The target is a tRNA nuclease CdiA C-terminal domain-containing protein from Bacillota.

Target sequence: MLKTDPDTAFFWSGRTNGIGGADRAAEIAKTKGGVTLESTIFDKNIKMPEWDFNNPDSIKAWEDASAEYAKQVSGEIRAVVGKELREGNIWENVELPRLKQNPNVSKITIIDQETGIEKIIFER

Starting minibinder sequence: DEELAREAVEFFKKNFRGAYQKFLEASGMSESELDRAMLSAAKASKGDPLEAIMEFIADRFKALGADDGYRQLMKESYEYARDMQ

This is the structural model for those sequences.
């Protein structure tokens, strides 16, 4: 169960100067009173396999969780995104399309991973 | 082929920086020794040279009992997977 309170959900992708975005997104989300997929899983004590690039079941589990999270969030959605984003990334290919199809999502805002500058990219 | 292997080594050093550093610490190898070992693993690969490096480093962390390094590698591979399909 990955349902979040309205206006609290954060996503993340991309790198800044080679540094992945997981910690930075968690920091920004916490500062703004929000959550990420990872903190939601932790806070709700949801059982997940540890991520393991050598284990197809682990990979699928985390991909499925990312897709479900996008369907379960509501209100204003924020994504902390780095400037180094590769074609085929999960944010643009899995999460964002599902967020746009989620009728409970009212707004999607990109937060630049480095600068913190916000840009609205979708609004109902 | 050789160029792709060298690119994979540089990619790993940049984008798996934490795992790279923790491996140096756990193994006692110099940077030049590790870079050469990673290059050798990437060049021996029939498939993706970056994936070969990741597997080489993962196997070595396990052999060293370096749980902290292994977890760092997995964290950075998770971030990598989210940046790629």
């Amino acid at each position: 169960m990955l349902k979040t309170d309205p206006d609290t959900a954060f996503f993340w992708s991309g790198r800044t100067n080679g540094i992945g975005g997981a910690d930075r997104a968690a920091e920004i989300a916490k500062t703004k009173g929000g959550v990420t997929l990872e903190s939601t899983i932790f806070d709700k004590n949801i059982k997940m396999p540890e991520w393991d690039f050598n284990n197809p079941d682990s990979i699928k589990a985390w991909e499925d969780a990312s897709a479900e999270y996008a369907k379960q969030v509501s209100g204003e959605i924020r994504a902390v995104v780095g400037k180094e984003l590769r074609e085929g990334n999960i944010w643009e290919n899995v999460e964002l399309p599902r967020l746009k199809q989620n009728p409970n999502v009212s707004k999607i805002t990109i937060i630049d991973q480095e600068t913190g500058i916000e840009k609205i990219i979708f609004e109902r | 082929d050789e160029e792709l292997a060298r690119e994979a080594v540089e990619f790993f050093k940049k984008n798996f920086r934490g795992a790279y550093q923790k491996f140096l610490e756990a193994s006692g190898m110099s940077e030049s020794e590790l870079d050469r070992a990673m290059l050798s693993a990437a060049k021996a690969s029939k498939g993706d040279p970056l994936e070969a490096i990741m597997e080489f480093i993962a196997d070595r962390f396990k052999a060293l009992g370096a749980d902290d390094g292994y977890r760092q590698l997995m964290k950075e591979s998770y971030e990598y997977a989210r940046d790629m399909q």

Every structure and every effect on binding described here comes from computation, not from experiment.

Do the binder mutations L73M and K75F together improve the predicted fit to the target?

No, predicted binding is far worse, and the starting sequence remains the working design. Both positions are in the binder's fifth helix, where L73 packs against target F53 and K75 forms a salt bridge with target D23. Phenylalanine cannot pair with that acid, which may be part of the cost. However, the variant has no reliable modelled pose, and the two mutations cannot be judged separately.

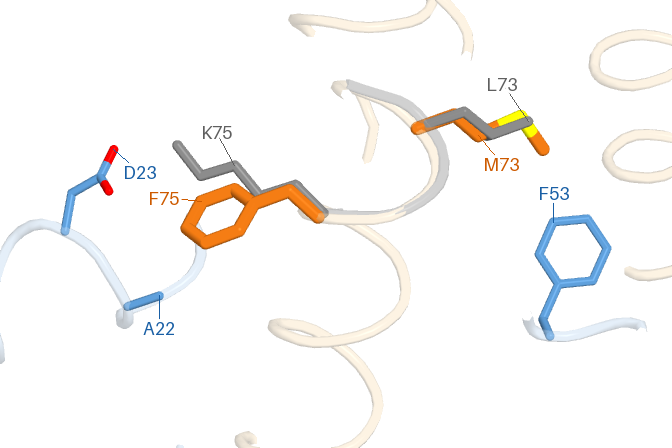
L73M and K75F, laid onto the earlier design's pose near target A22, D23 and F53, with old side chains gray, new ones orange and target residues blue. Dashes in these pictures mark polar contacts in a single prediction; a bond that most other predictions lack is treated as absent in the text.

Should the M54V variant be expected to bind worse than the working design?

Yes, far worse, so it is set aside. M54, in the binder's fourth helix, also rests against target F53. Valine is shorter and branches close to the backbone, so it may cover the ring less well than a flexible methionine, though the model gives no dependable pose to check.

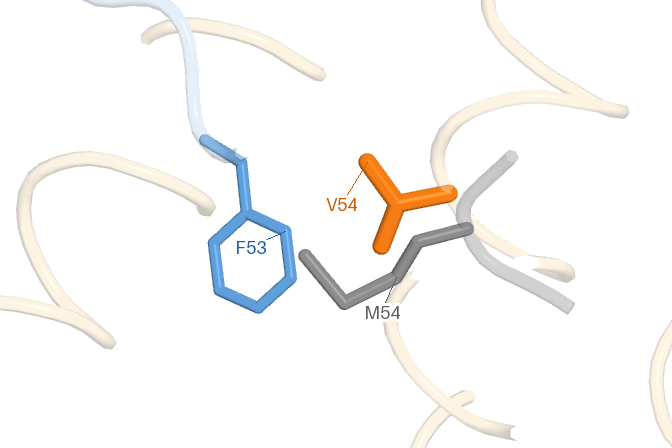
M54V beside target F53.

Would ordering R17K give me a better binder?

No, the prediction is for an equivalent one, and R17 stays. This arginine in the second helix hydrogen bonds to the backbone of target N17 and packs on target I19. Lysine keeps the hydrogen bond but loses the packing, while binder R82 gains a contact with target I90. Either long, positive side chain seems to serve.

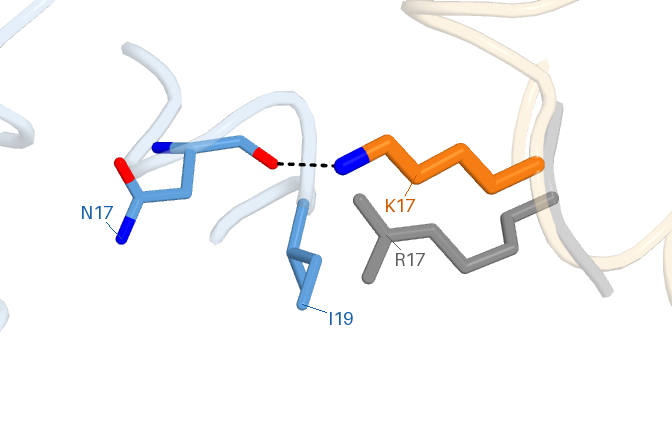
R17K with target N17 and I19.

Is the target predicted to be held less tightly after Y80F?

No, about equally tightly, and the mutation is not adopted. Although it belongs to the fifth helix, Y80 only grazes target R15 and R86, and phenylalanine does the same. The tyrosine hydroxyl appears to add little.

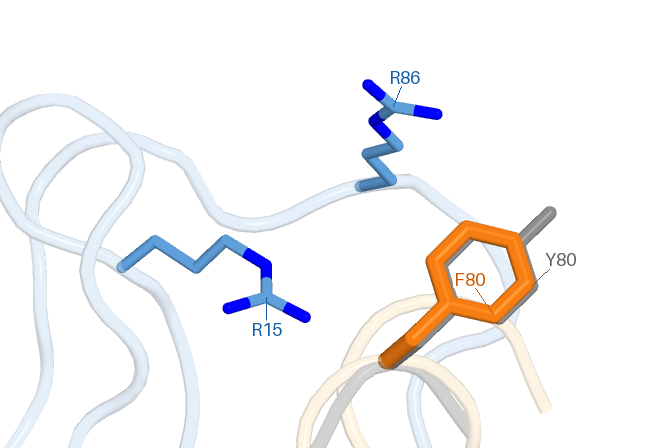
Y80F near target R15 and R86.

Does D83Q weaken or strengthen the modelled association?

It weakens it, so D83 is retained. Near the end of the fifth helix, this aspartate packs on target G14, hydrogen bonds to its backbone and forms a salt bridge with target R15. Glutamine is longer and neutral, so losing the charge pair is a plausible cause, but the variant cannot be placed on the target with confidence.

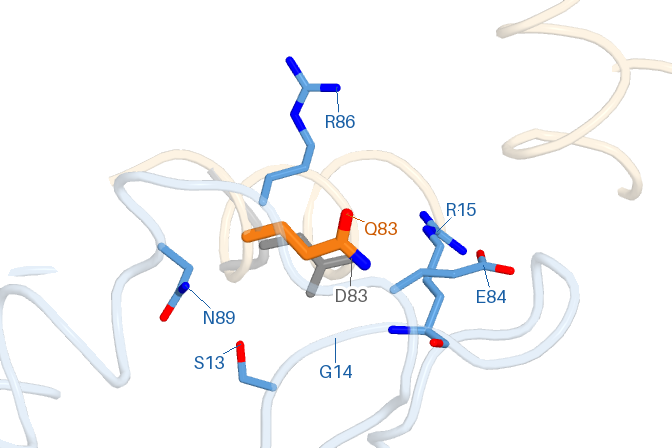
D83Q among target S13, G14, R15, E84, R86 and N89.

Tighter or looser predicted binding after R82A?

Looser, and the working design is unchanged. R82, in the fifth helix, packs on target W12 and hydrogen bonds to its backbone. It also hydrogen bonds to target S66, forms a salt bridge with target E95 and makes a backbone-to-backbone hydrogen bond with target I90. The variant's pose is uncertain, but alanine has neither the reach nor the charge to replace the side-chain contacts.

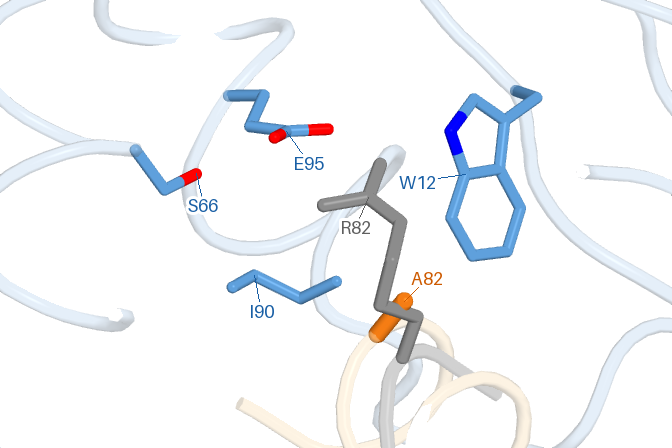
R82A with target W12, S66, I90 and E95.

Does A81H improve complementarity with the target in the model?

Yes, predicted binding is far better, and this variant becomes the working design. A81, in the fifth helix, packs only on target W51. Histidine keeps that contact, reaches target E63 and both packs against it and hydrogen bonds to it. Neighbouring binder R82 also gains packing on target I90. The likely lesson is that alanine leaves room unused, and a ring with polar nitrogens suits a space bordered by a tryptophan and an acid.

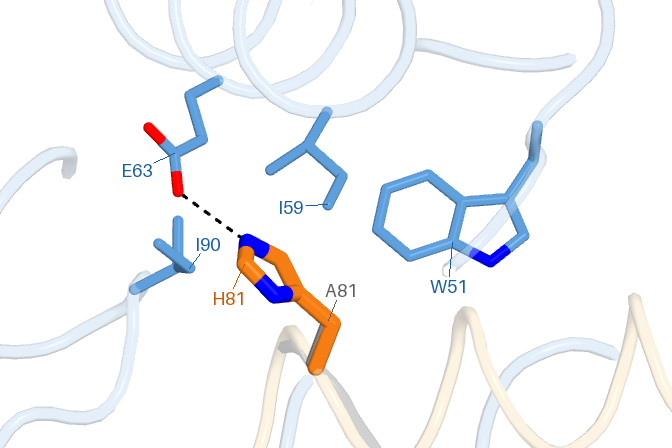
A81H with target W51, I59, E63 and I90.

Should a variant carrying both N15Q and R82Q be expected to bind worse than the working design?

Yes, far worse, and neither mutation is kept. N15, in the binder's first helix, packs on target R15, and glutamine lengthens it by one carbon. At position 82, glutamine removes the charge that pairs with target E95. That loss would agree with the R82A result, but with two mutations and no trustworthy pose, the blame cannot be divided.

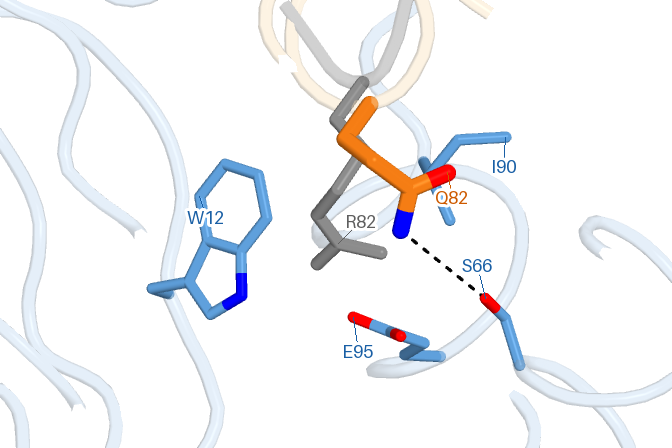
R82Q, one of this round's two mutations, with target W12, S66, I90 and E95.

Would ordering M74S with S77F get me a better binder?

No, a far worse one by prediction, so both are dropped. In the fifth helix, M74 packs on target W51 and F53, while S77 hydrogen bonds to that tryptophan and packs on that phenylalanine. Serine at 74 offers much less surface, and phenylalanine at 77 puts a bulky ring in place of a small hydrogen-bonding group. Either could disturb this patch, and no convincing pose emerges to tell them apart.

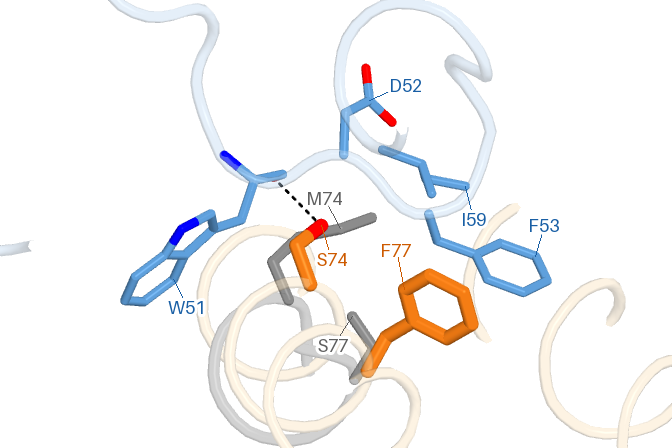
M74S and S77F near target W51, D52, F53 and I59.

With H81 now in place, is the target predicted to be bound less tightly after M54V?

Yes, much less tightly, and methionine stays. This time there is a pose to inspect. V54 still touches target F53, but binder L73 no longer does. This suggests that methionine helps several binder side chains settle around the ring together.

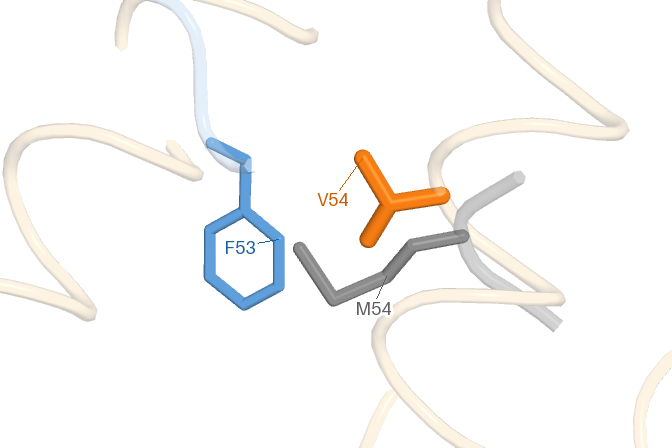
M54V next to target F53.

Does F11L weaken or strengthen the computed association?

It does neither, and is not carried forward. F11, in the first helix, only brushes target R86, and leucine makes no lasting target contact. Elsewhere, target R15 gains a hydrogen bond from binder N15 and packing from D83, but loses its hydrogen bond with binder E76 and its salt bridge with E79. Binder H81 also stops packing on target E63. These shifts apparently even out.

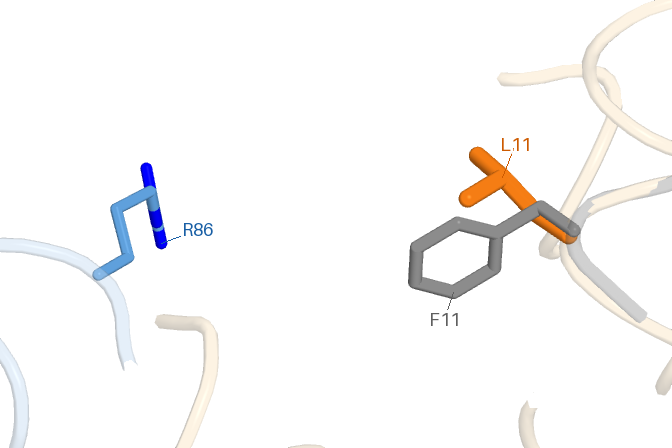
F11L near target R86.

Tighter or looser in the model after N15V?

Looser, so N15 remains. Valine packs on target R15 just as asparagine does, but two salt bridges disappear, one from binder K14 to target E84 and one from binder E79 to target R15. A branched, nonpolar residue may sit poorly among these charged groups, although the effect on the contacts is indirect.

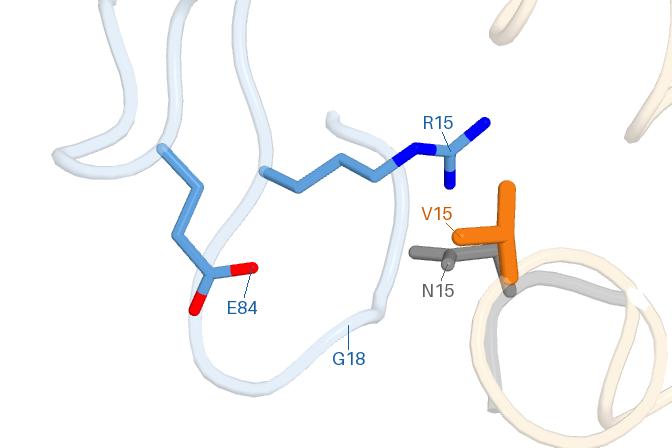
N15V with target R15, G18 and E84.

Does Y80F improve the predicted fit now that the binder carries H81?

No, predicted binding is essentially unchanged, and tyrosine stays. Either ring merely skims target R15. Binder R82 picks up a backbone hydrogen bond to target S13, with no evident benefit.

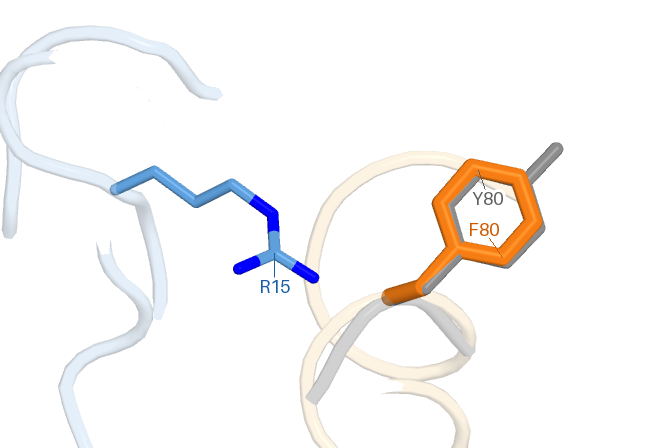
Y80F beside target R15.

Is the Y78V variant likely, by the model, to bind worse than the working design?

Yes, far worse, and it is discarded. From the fifth helix, Y78 packs against target W12, E38, W51 and W62, and hydrogen bonds to E38. A large ring with a polar tip suits a site made of three tryptophans and an acid. Valine would probably leave much of it empty and cannot supply that hydrogen bond, though its own pose is unresolved.

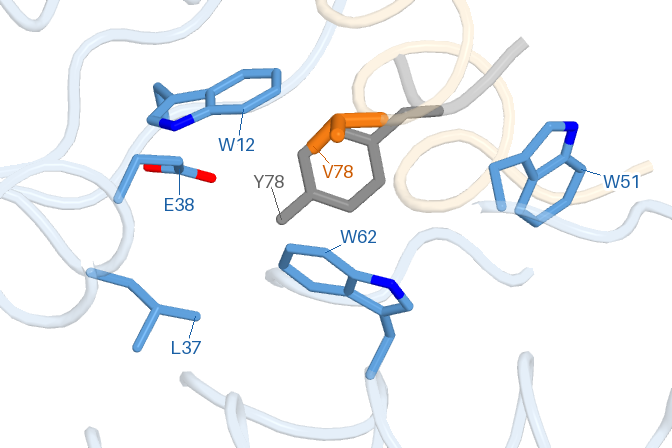
Y78V among target W12, L37, E38, W51 and W62.

Would R82N be a better binder to order?

No, it is predicted to be far worse, so arginine stays. Asparagine preserves the packing and hydrogen bond with target W12 and the backbone bond with target I90. It loses the hydrogen bond to target S66, the salt bridge with E95 and the packing on I90, and a new contact between binder F11 and target R86 does not compensate. Taken with the alanine and glutamine variants, this points to a need for arginine's length and positive charge.

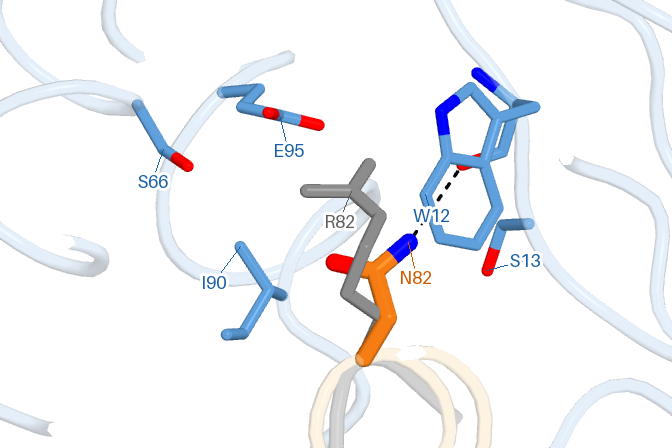
R82N with target W12, S13, S66, I90 and E95.

Will the modelled hold on the target be looser after M74Q?

No, it is tighter, and M74Q joins A81H in the working design. Glutamine keeps methionine's packing on target W51 and F53 and adds packing on D52. It also makes hydrogen bonds with all three, including one to the backbone of F53. Binder R82 gains a backbone hydrogen bond to target S13 as well. Glutamine probably succeeds because it has similar reach to methionine, while its amide can engage polar groups along this target loop.

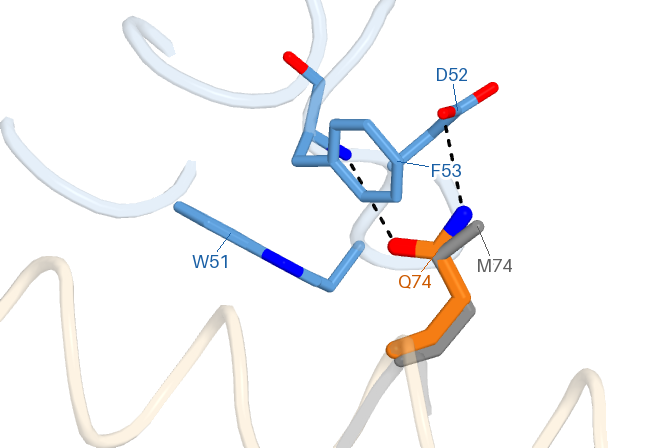
M74Q with target W51, D52 and F53.

With both Q74 and H81 present, does Y80F weaken or strengthen the predicted association?

Neither, and the working design keeps Y80. Both side chains again make only glancing contact with target R15, so the hydroxyl seems dispensable in this background too.

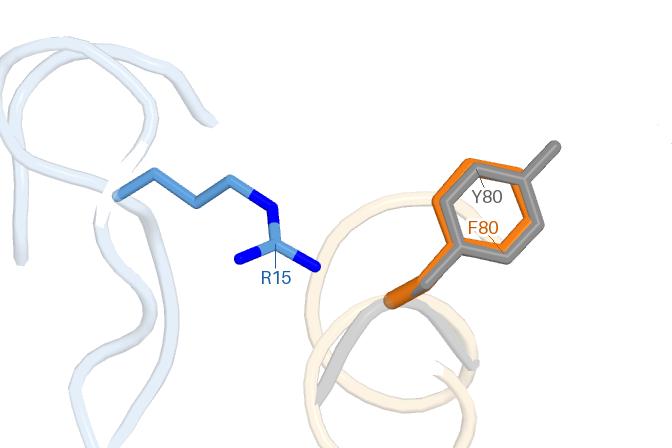
Y80F near target R15.

Tighter or looser predicted binding after K14H together with E51L?

Tighter, and both enter the working design. In the first helix, K14 packs on target G18 and forms a salt bridge with target E84. Histidine keeps the packing, trades the salt bridge for a hydrogen bond to E84, and adds packing on target N17 and a hydrogen bond to the backbone of G18. In the fourth helix, binder E51 has no stable target contact, whereas leucine packs on target F53, a natural partner for a nonpolar side chain.

Elsewhere, binder D83 gains packing on target R15, while binder E79 loses its salt bridge to that arginine and binder R82 loses its bond to target S13. Either mutation could account for the improvement, since neither is tested alone.

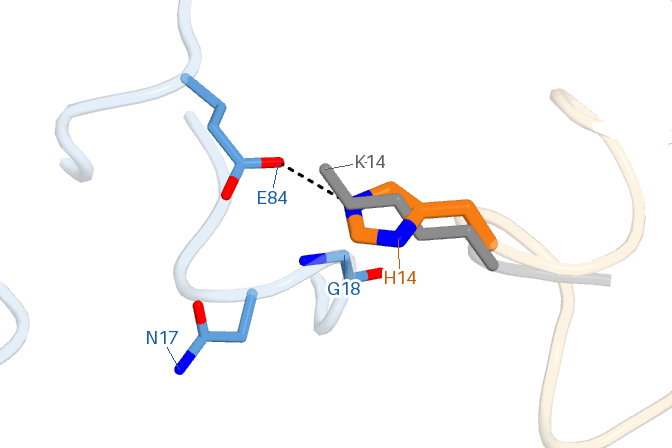
K14H, one of this round's two mutations, with target N17, G18 and E84.

Which design comes out best overall?

It is the one carrying K14H, E51L, M74Q and A81H. It is predicted to bind far better than the starting design, and its interface is modelled with confidence.

Final sequence: DEELAREAVEFFKHNFRGAYQKFLEASGMSESELDRAMLSAAKASKGDPLLAIMEFIADRFKALGADDGYRQLQKESYEYHRDMQ

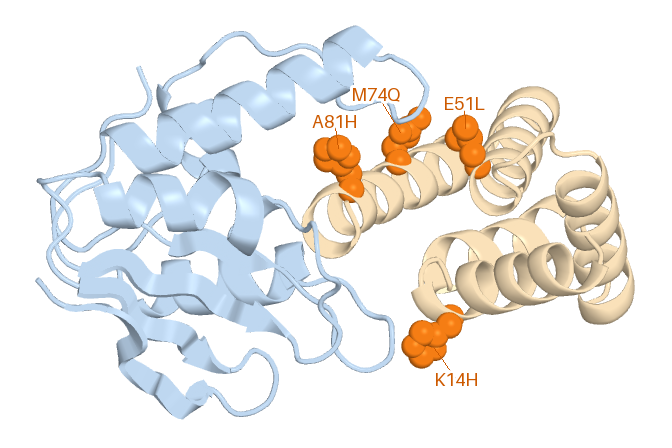
The whole final complex, with the target pale blue, the binder pale orange and the side chains that differ from the start shown as orange spheres.

What does this target want from a binder?

The predictions favor an interface carried mainly by the binder's fifth helix. They favor tyrosine at 78 for the target's tryptophan cluster and E38, arginine at 82 to reach target S66 and E95, and aspartate at 83 opposite target R15. Histidine at 81 and glutamine at 74 each keep existing packing while adding hydrogen bonds, with H81 giving the largest single-round gain in predicted binding.

Around target F53, the models favor nonpolar company from binder M54, L73 and, in the final design, L51. The first helix contributes polar contacts through N15 and H14. The evidence for H14 and L51 applies only to the pair, and the case for keeping L73, K75 and S77 also rests on double mutations.

The changes the predictions disfavor are shortening or neutralizing R82, replacing D83 with glutamine, and putting valine at 15, 54 or 78. The conservative swaps tried at binder positions 11, 17 and 80 are tolerated but bring no predicted gain.